A minibinder for ribosomal protein S9

The surface this binder covers is a largely helical patch of 30S ribosomal protein S9 from the Microgenomates group, where nonpolar side chains lie among small polar and charged ones.

Target sequence: MPVKLTLMASTSSNRKIDKIIAAAIGRRKTSVASVRLFSGTGEMTVNGKPISQYFPGPVAKTRYLLPFVTSAVSKYTASIKVHGGGLYGQLDAAVLGLSRALVAAGDKFKSPLRQAGLLTRDSRTRQRRMIGMGGKARRKRQSPKR

The 73-residue starting binder: HHHHEHYSEEERRLALRDVRIALRHFRKNRKEFPGEKYEEALRRIEAYAEALERGGSADTQLSLMEEGFRALQ

Backbone model:
Amino acid sequence: MPVKLTLMASTSSNRKIDKIIAAAIGRRKTSVASVRLFSGTGEMTVNGKPISQYFPGPVAKTRYLLPFVTSAVSKYTASIKVHGGGLYGQLDAAVLGLSRALVAAGDKFKSPLRQAGLLTRDSRTRQRRMIGMGGKARRKRQSPKR
Amino acid sequence: HHHHEHYSEEERRLALRDVRIALRHFRKNRKEFPGEKYEEALRRIEAYAEALERGGSADTQLSLMEEGFRALQ
Repeated sequence: MPVKLTLMASTSSNRKIDKIIAAAIGRRKTSVASVRLFSGTGEMTVNGKPISQYFPGPVAKTRYLLPFVTSAVSKYTASIKVHGGGLYGQLDAAVLGLSRALVAAGDKFKSPLRQAGLLTRDSRTRQRRMIGMGGKARRKRQSPKR
Repeated sequence: HHHHEHYSEEERRLALRDVRIALRHFRKNRKEFPGEKYEEALRRIEAYAEALERGGSADTQLSLMEEGFRALQ
């Protein structure tokens, strides 16, 4: 009951209504993040809460800052809505959505974000890319495929 | 004896990998973003990565990295 009273007054404390610079969707597993990018330096929000409250801790902060650090841009903030999955999946979805929104805001951000792997959902491939290493479970019995 | 605030060694490794990726691209793009503020931000990213490698607290370096990055624009 007391929660919904967040009151628009809090949102309007920014003195003006920000225009959406870009928007994008990020998905990871069952998590979906809808990102709206705005001009400004305020703290990002997730589901109406400060991002540092929703995704607490330095590891999470490193991750959600990564699209901006990689792009060397800091003049944007975002409003993010997430649903589905757990917090880890939601964070990854949010990062993908942030990266895609930055590309939509400026084509110059595409190359660094793509090279950093921030525009792809499959980060597992980057971790275990060594073929024939799959623990000790398997070897290539079917070598015909290279 | 390496306790960390709120994250496992696995989470620390993931953060370090992410920071190293960003660091490489930040260095590669220096020509496109000339300036003393860019160099300072780069030094702070390096310091954060080094703190993560040491395995102790990196909270101060993370805060400094964020501040340096915010000063770019």

All structures and outcomes here are computed from modelled interfaces, and none is measured. Every replacement is in the binder, and each design is built on the running best and compared with it.

What do Tyr7Phe and Asn29Tyr do together? Prediction: they stabilize the complex. Loop residue 7 loses its hydroxyl but still rests on the target's Pro58 and Val59. In helix 1, Asn29 has no steady contact, whereas Tyr29 reaches target Ser71 and Ala72, and binder Ala22 also gains target Thr70. The added surface may help, though neither replacement can be credited alone. Both enter the running best.

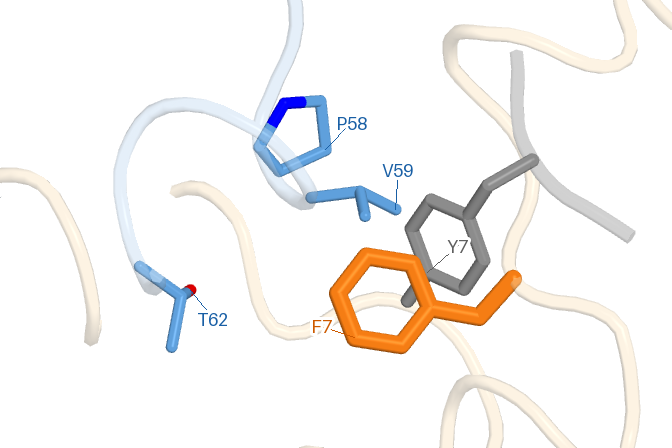
Tyr7Phe beside target Pro58, Val59 and Thr62, with the old side chain gray, the new one orange and target residues blue. Each close-up shows one of several predicted models, with close polar atoms joined by dashes; only those that persist from model to model count as bonds in the text.

What about Glu5Asp? Prediction: affinity is about the same. This loop glutamate only grazes target Pro58, and the shorter aspartate makes no lasting contact, so there seems little to lose. Glu5 stays.

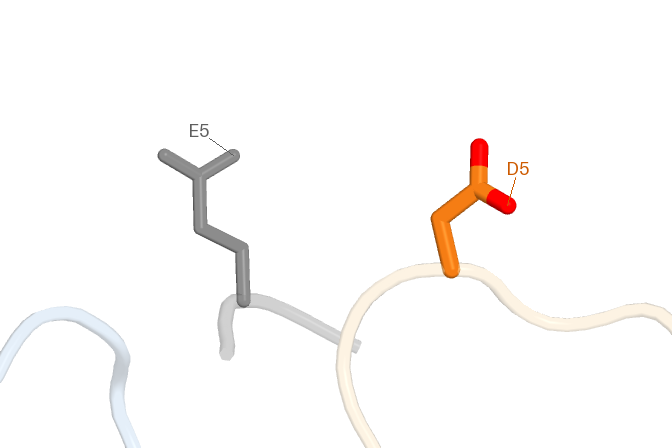
Glu5Asp, with the old binder overlaid on the new pose and no target residue near enough to draw.

How does Phe33Leu fare? Prediction: it is a better binder. The loop phenylalanine lies against target Ala72, which the smaller leucine only brushes. The contacts do not explain the gain. Leu33 is carried forward.

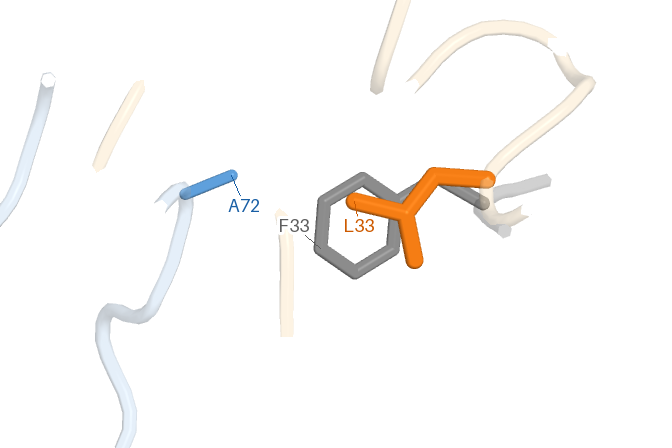
Phe33Leu near target Ala72, with the old binder overlaid on the new pose.

What happens with Leu42Ala? Prediction: it greatly destabilizes the complex, and no reliable pose emerges. Leu42, in helix 2, has no steady contact with the target. It may instead support the binder's own fold, where trimming it to a methyl group could leave a cavity. Leu42 stays.

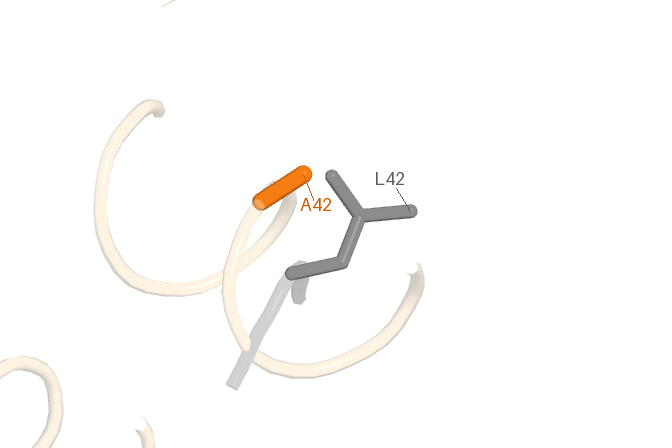
Leu42Ala, with no target residue close enough to show.

And Tyr29Met combined with Phe69Trp? Prediction: affinity is lower. In the running best, Tyr29 packs against target Ser71 and Ala72 and hydrogen-bonds to the Ser71 backbone; methionine keeps only Ala72. In helix 3, Phe69 touches target Phe68, Val69, Ala72, Val73 and Ser74. The bulkier tryptophan gives up Val69 and Ala72 while gaining Leu65 and a hydrogen bond to the Val73 backbone. Either replacement could be responsible, and neither is kept.

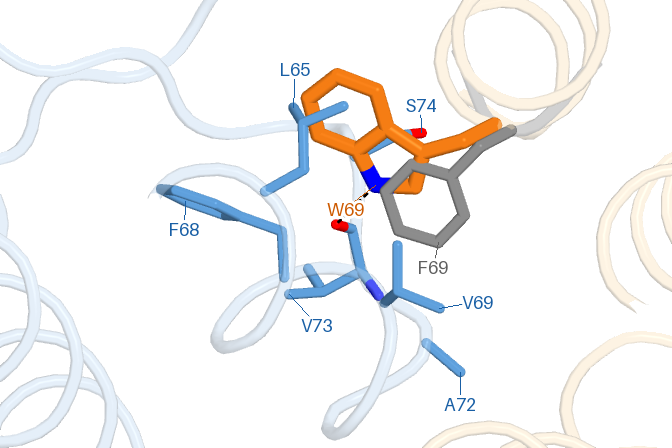
Phe69Trp among target Leu65, Phe68, Val69, Ala72, Val73 and Ser74.

Does Arg70Ala make a difference? Prediction: affinity is essentially unchanged. This helix 3 arginine skims target Ser74 and Tyr76, and alanine skims only Ser74. The long, charged side chain apparently adds little. The running best stands.

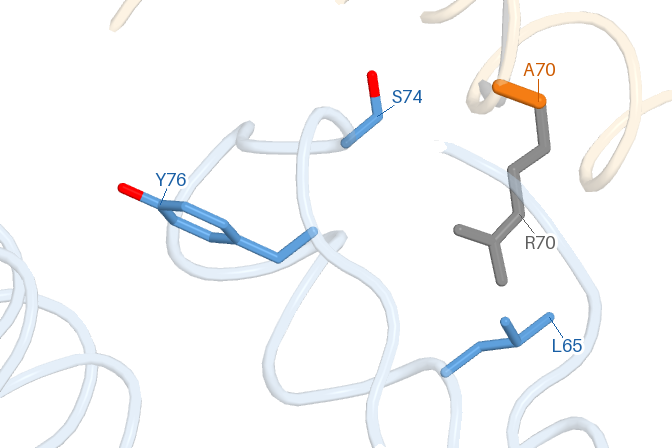
Arg70Ala near target Leu65, Ser74 and Tyr76.

What follows from Glu11Asp? Prediction: it is an equally good binder, or nearly so. Both acids lie against target Val59 from helix 1, suggesting that this contact tolerates one less methylene. Glu11 is retained.

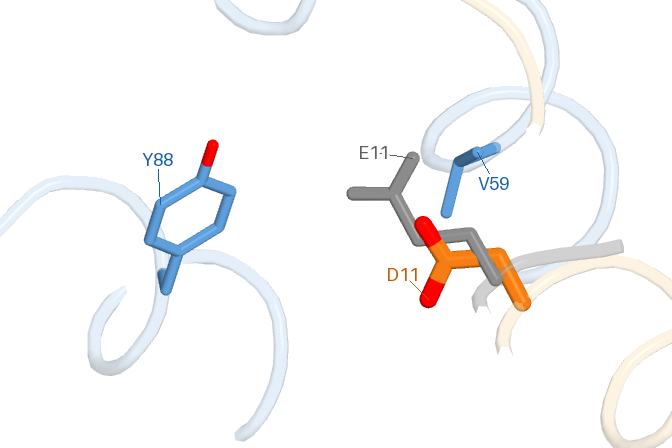
Glu11Asp with target Val59 and Tyr88.

Where does Phe69Asn lead? Prediction: affinity is far lower, with no dependable pose for reading new contacts. The phenylalanine sits in a mostly nonpolar patch running from target Phe68 to Ser74. A small polar amide is probably ill suited there, since it costs energy to remove from water and offers little hydrophobic surface. The replacement is dropped.

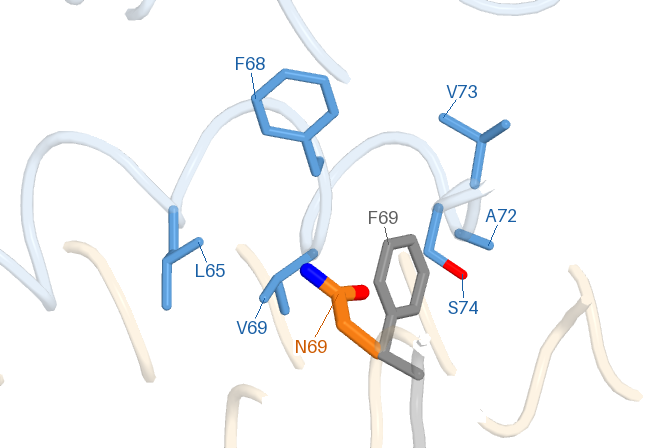
Phe69Asn amid target Leu65, Phe68, Val69, Ala72, Val73 and Ser74.

How about Leu62Lys? Prediction: it is a much poorer binder. From helix 3, leucine packs against target Pro58 and Lys61, while lysine holds no steady contact. Losing nonpolar packing and placing a positive charge near Lys61 could both hurt. Other contacts rearrange too: binder Tyr29 loses its hydrogen bond, and binder Phe69 trades target Ala72 for Leu65. Leu62 remains.

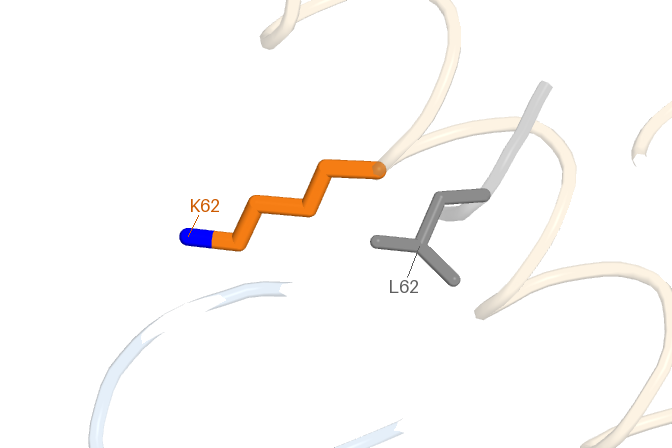
Leu62Lys, with the old binder superimposed on the new pose and no target residue within drawing range.

What does Asp59Gln do? Prediction: the complex is about as stable as before. The helix 3 aspartate hardly reaches target Pro58, while the longer, neutral glutamine settles against it. An extra contact need not bring a gain, and Asp59 stays.

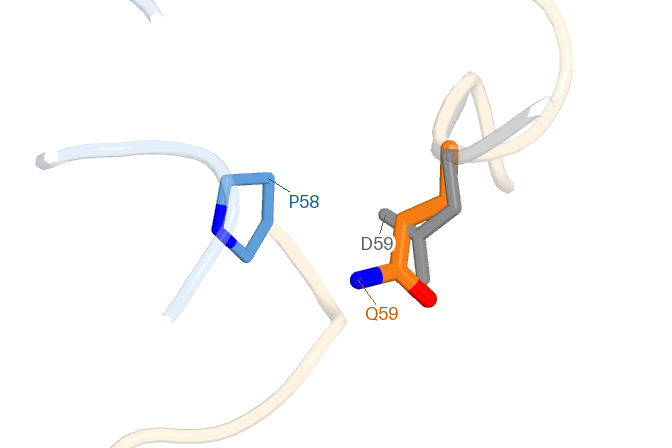
Asp59Gln next to target Pro58.

What comes of Phe69Leu? Prediction: affinity is higher. Leucine keeps the backbone hydrogen bond to target Ser74, but of the ring's broad packing it retains only target Val69. Meanwhile, binder Met65 gains target Val69, and binder Leu72 gains target Ala72. Perhaps a compact side chain lets these neighbours close in while preserving the nonpolar character that asparagine lacks. Leu69 joins the running best.

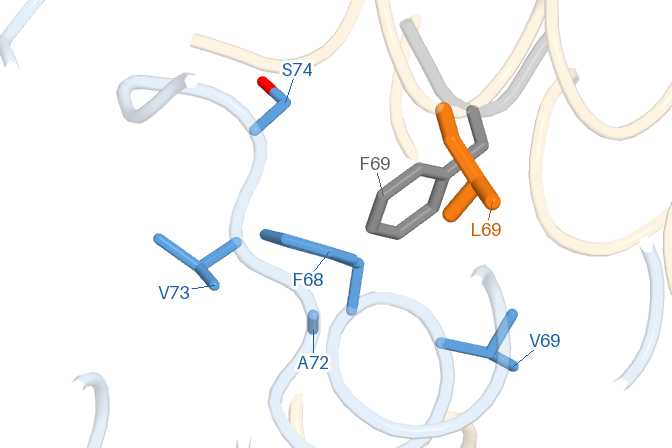
Phe69Leu with target Phe68, Val69, Ala72, Val73 and Ser74.

Does Ile45Val matter? Prediction: affinity is much the same. Both branched, nonpolar side chains reach from helix 2 to target Val69, so the extra carbon seems dispensable. Ile45 is retained.

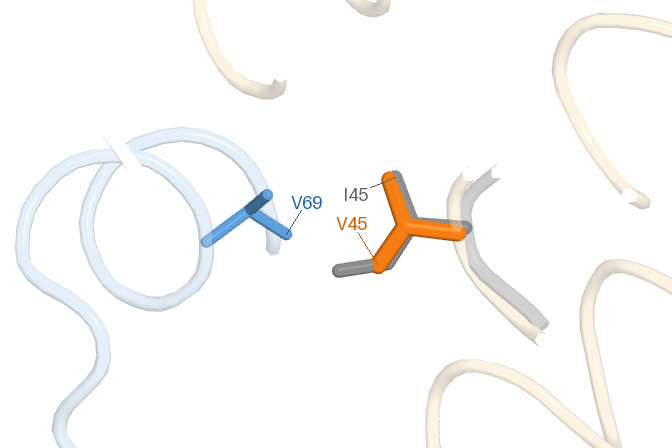
Ile45Val beside target Val69.

What of Phe7Leu paired with Phe26Ala? Prediction: together they strongly destabilize the complex. Leu7 keeps target Pro58 but loses Val59. In helix 1, Phe26 covers target Val69 and Ala72, whereas alanine merely grazes Val69 and Thr70. The pose shifts, and even a new salt bridge from binder Asp18 to target Arg63 does not compensate. Lost nonpolar packing is a likely cause, but the two replacements cannot be separated. Both are discarded.

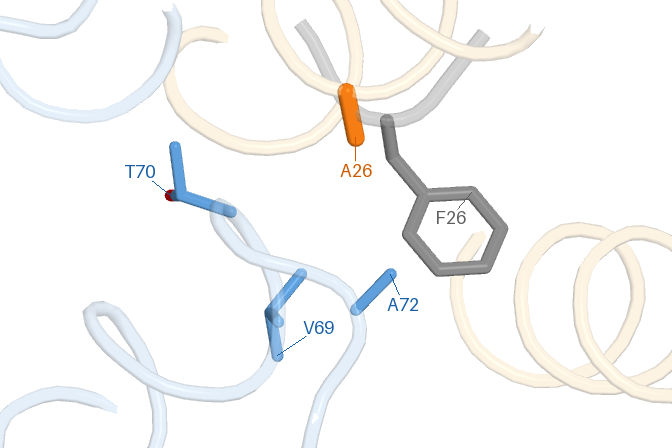
Phe26Ala near target Val69, Thr70 and Ala72.

How does Leu72Ile compare? Prediction: it is a comparable binder. The loop leucine rests on target Ala72, while isoleucine, branched closer to the backbone, lightly touches Ala72 and Ser74. This position seems to tolerate a looser fit. Leu72 stays.

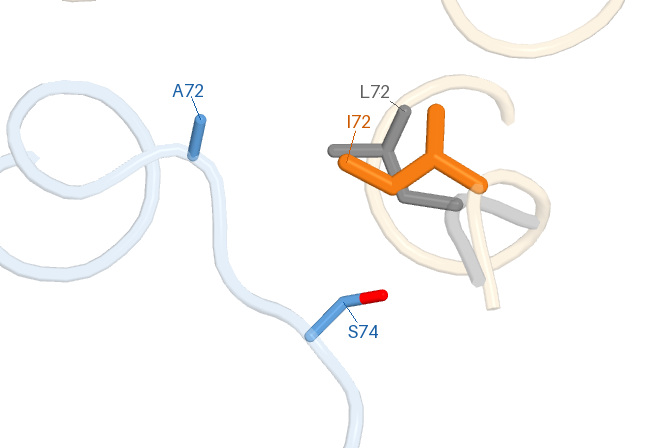
Leu72Ile alongside target Ala72 and Ser74.

What is the effect of His25Leu? Prediction: affinity is much lower. The helix 1 histidine fits against target Thr70, Pro112 and Gln115; leucine exchanges Pro112 for Ala116. The pose moves, separating binder Glu11 from target Val59, binder Phe26 from target Val69, and binder Tyr29 from target Ser71, although other contacts form. A flat, polar ring may seat the helix on this partly polar site better than leucine can. His25 remains.

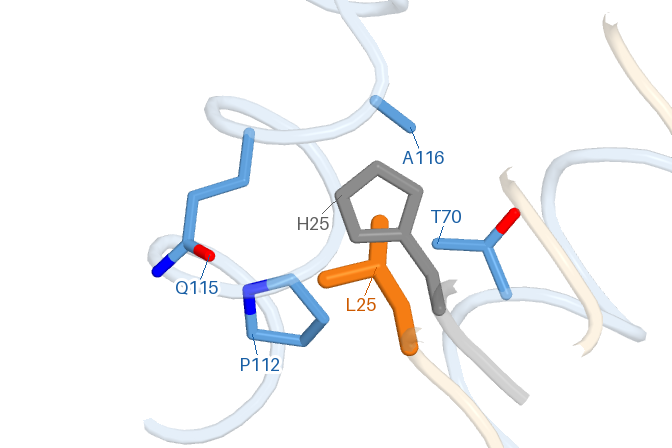
His25Leu among target Thr70, Pro112, Gln115 and Ala116.

And Glu5Phe? Prediction: stability hardly changes. The glutamate's faint touch on target Pro58 disappears, and the ring finds no steady partner. As with aspartate, the position appears too peripheral to matter. Glu5 stays.

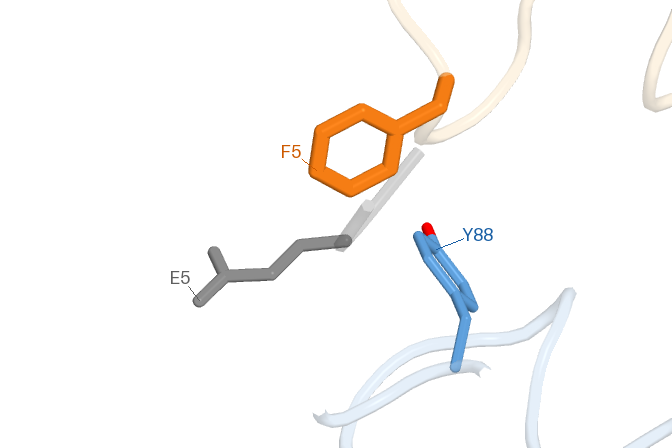
Glu5Phe near target Tyr88, with the old binder overlaid on the new pose.

The best design overall carries Tyr7Phe, Asn29Tyr, Phe33Leu and Phe69Leu. It is a far better predicted binder than the start, and its interface is modelled with confidence.

Its sequence: HHHHEHFSEEERRLALRDVRIALRHFRKYRKELPGEKYEEALRRIEAYAEALERGGSADTQLSLMEEGLRALQ

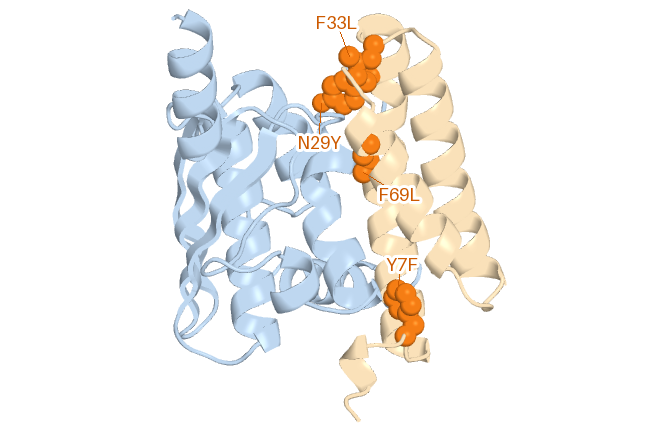
The whole final complex, with the target pale blue, the binder pale orange and side chains that differ from the start as orange spheres.

So what does this target want? The predictions favor nonpolar cover for its Val69, supplied by the binder's Ala22, Phe26, Ile45, Met65 and Leu69, and for its Pro58 and Val59, supplied by the binder's Phe7 and Leu62. They favor leucine over phenylalanine at binder positions 33 and 69, and histidine over leucine at 25. Binder Tyr29 offers a ring and a hydrogen bond at target Ser71, though it and the rings at 7 and 26 are only assessed in paired replacements. The model also shows binder Tyr48 hydrogen-bonding to target Thr62 and binder Glu66 forming a salt bridge with target Lys61, both untested.

In the binder, the predictions argue against a small polar residue at 69, a positive charge at 62, and shrinking Leu42 to alanine, even though it makes no steady target contact. Positions 5, 11, 45, 59, 70 and 72 tolerate the replacements tried, with no clear predicted gain.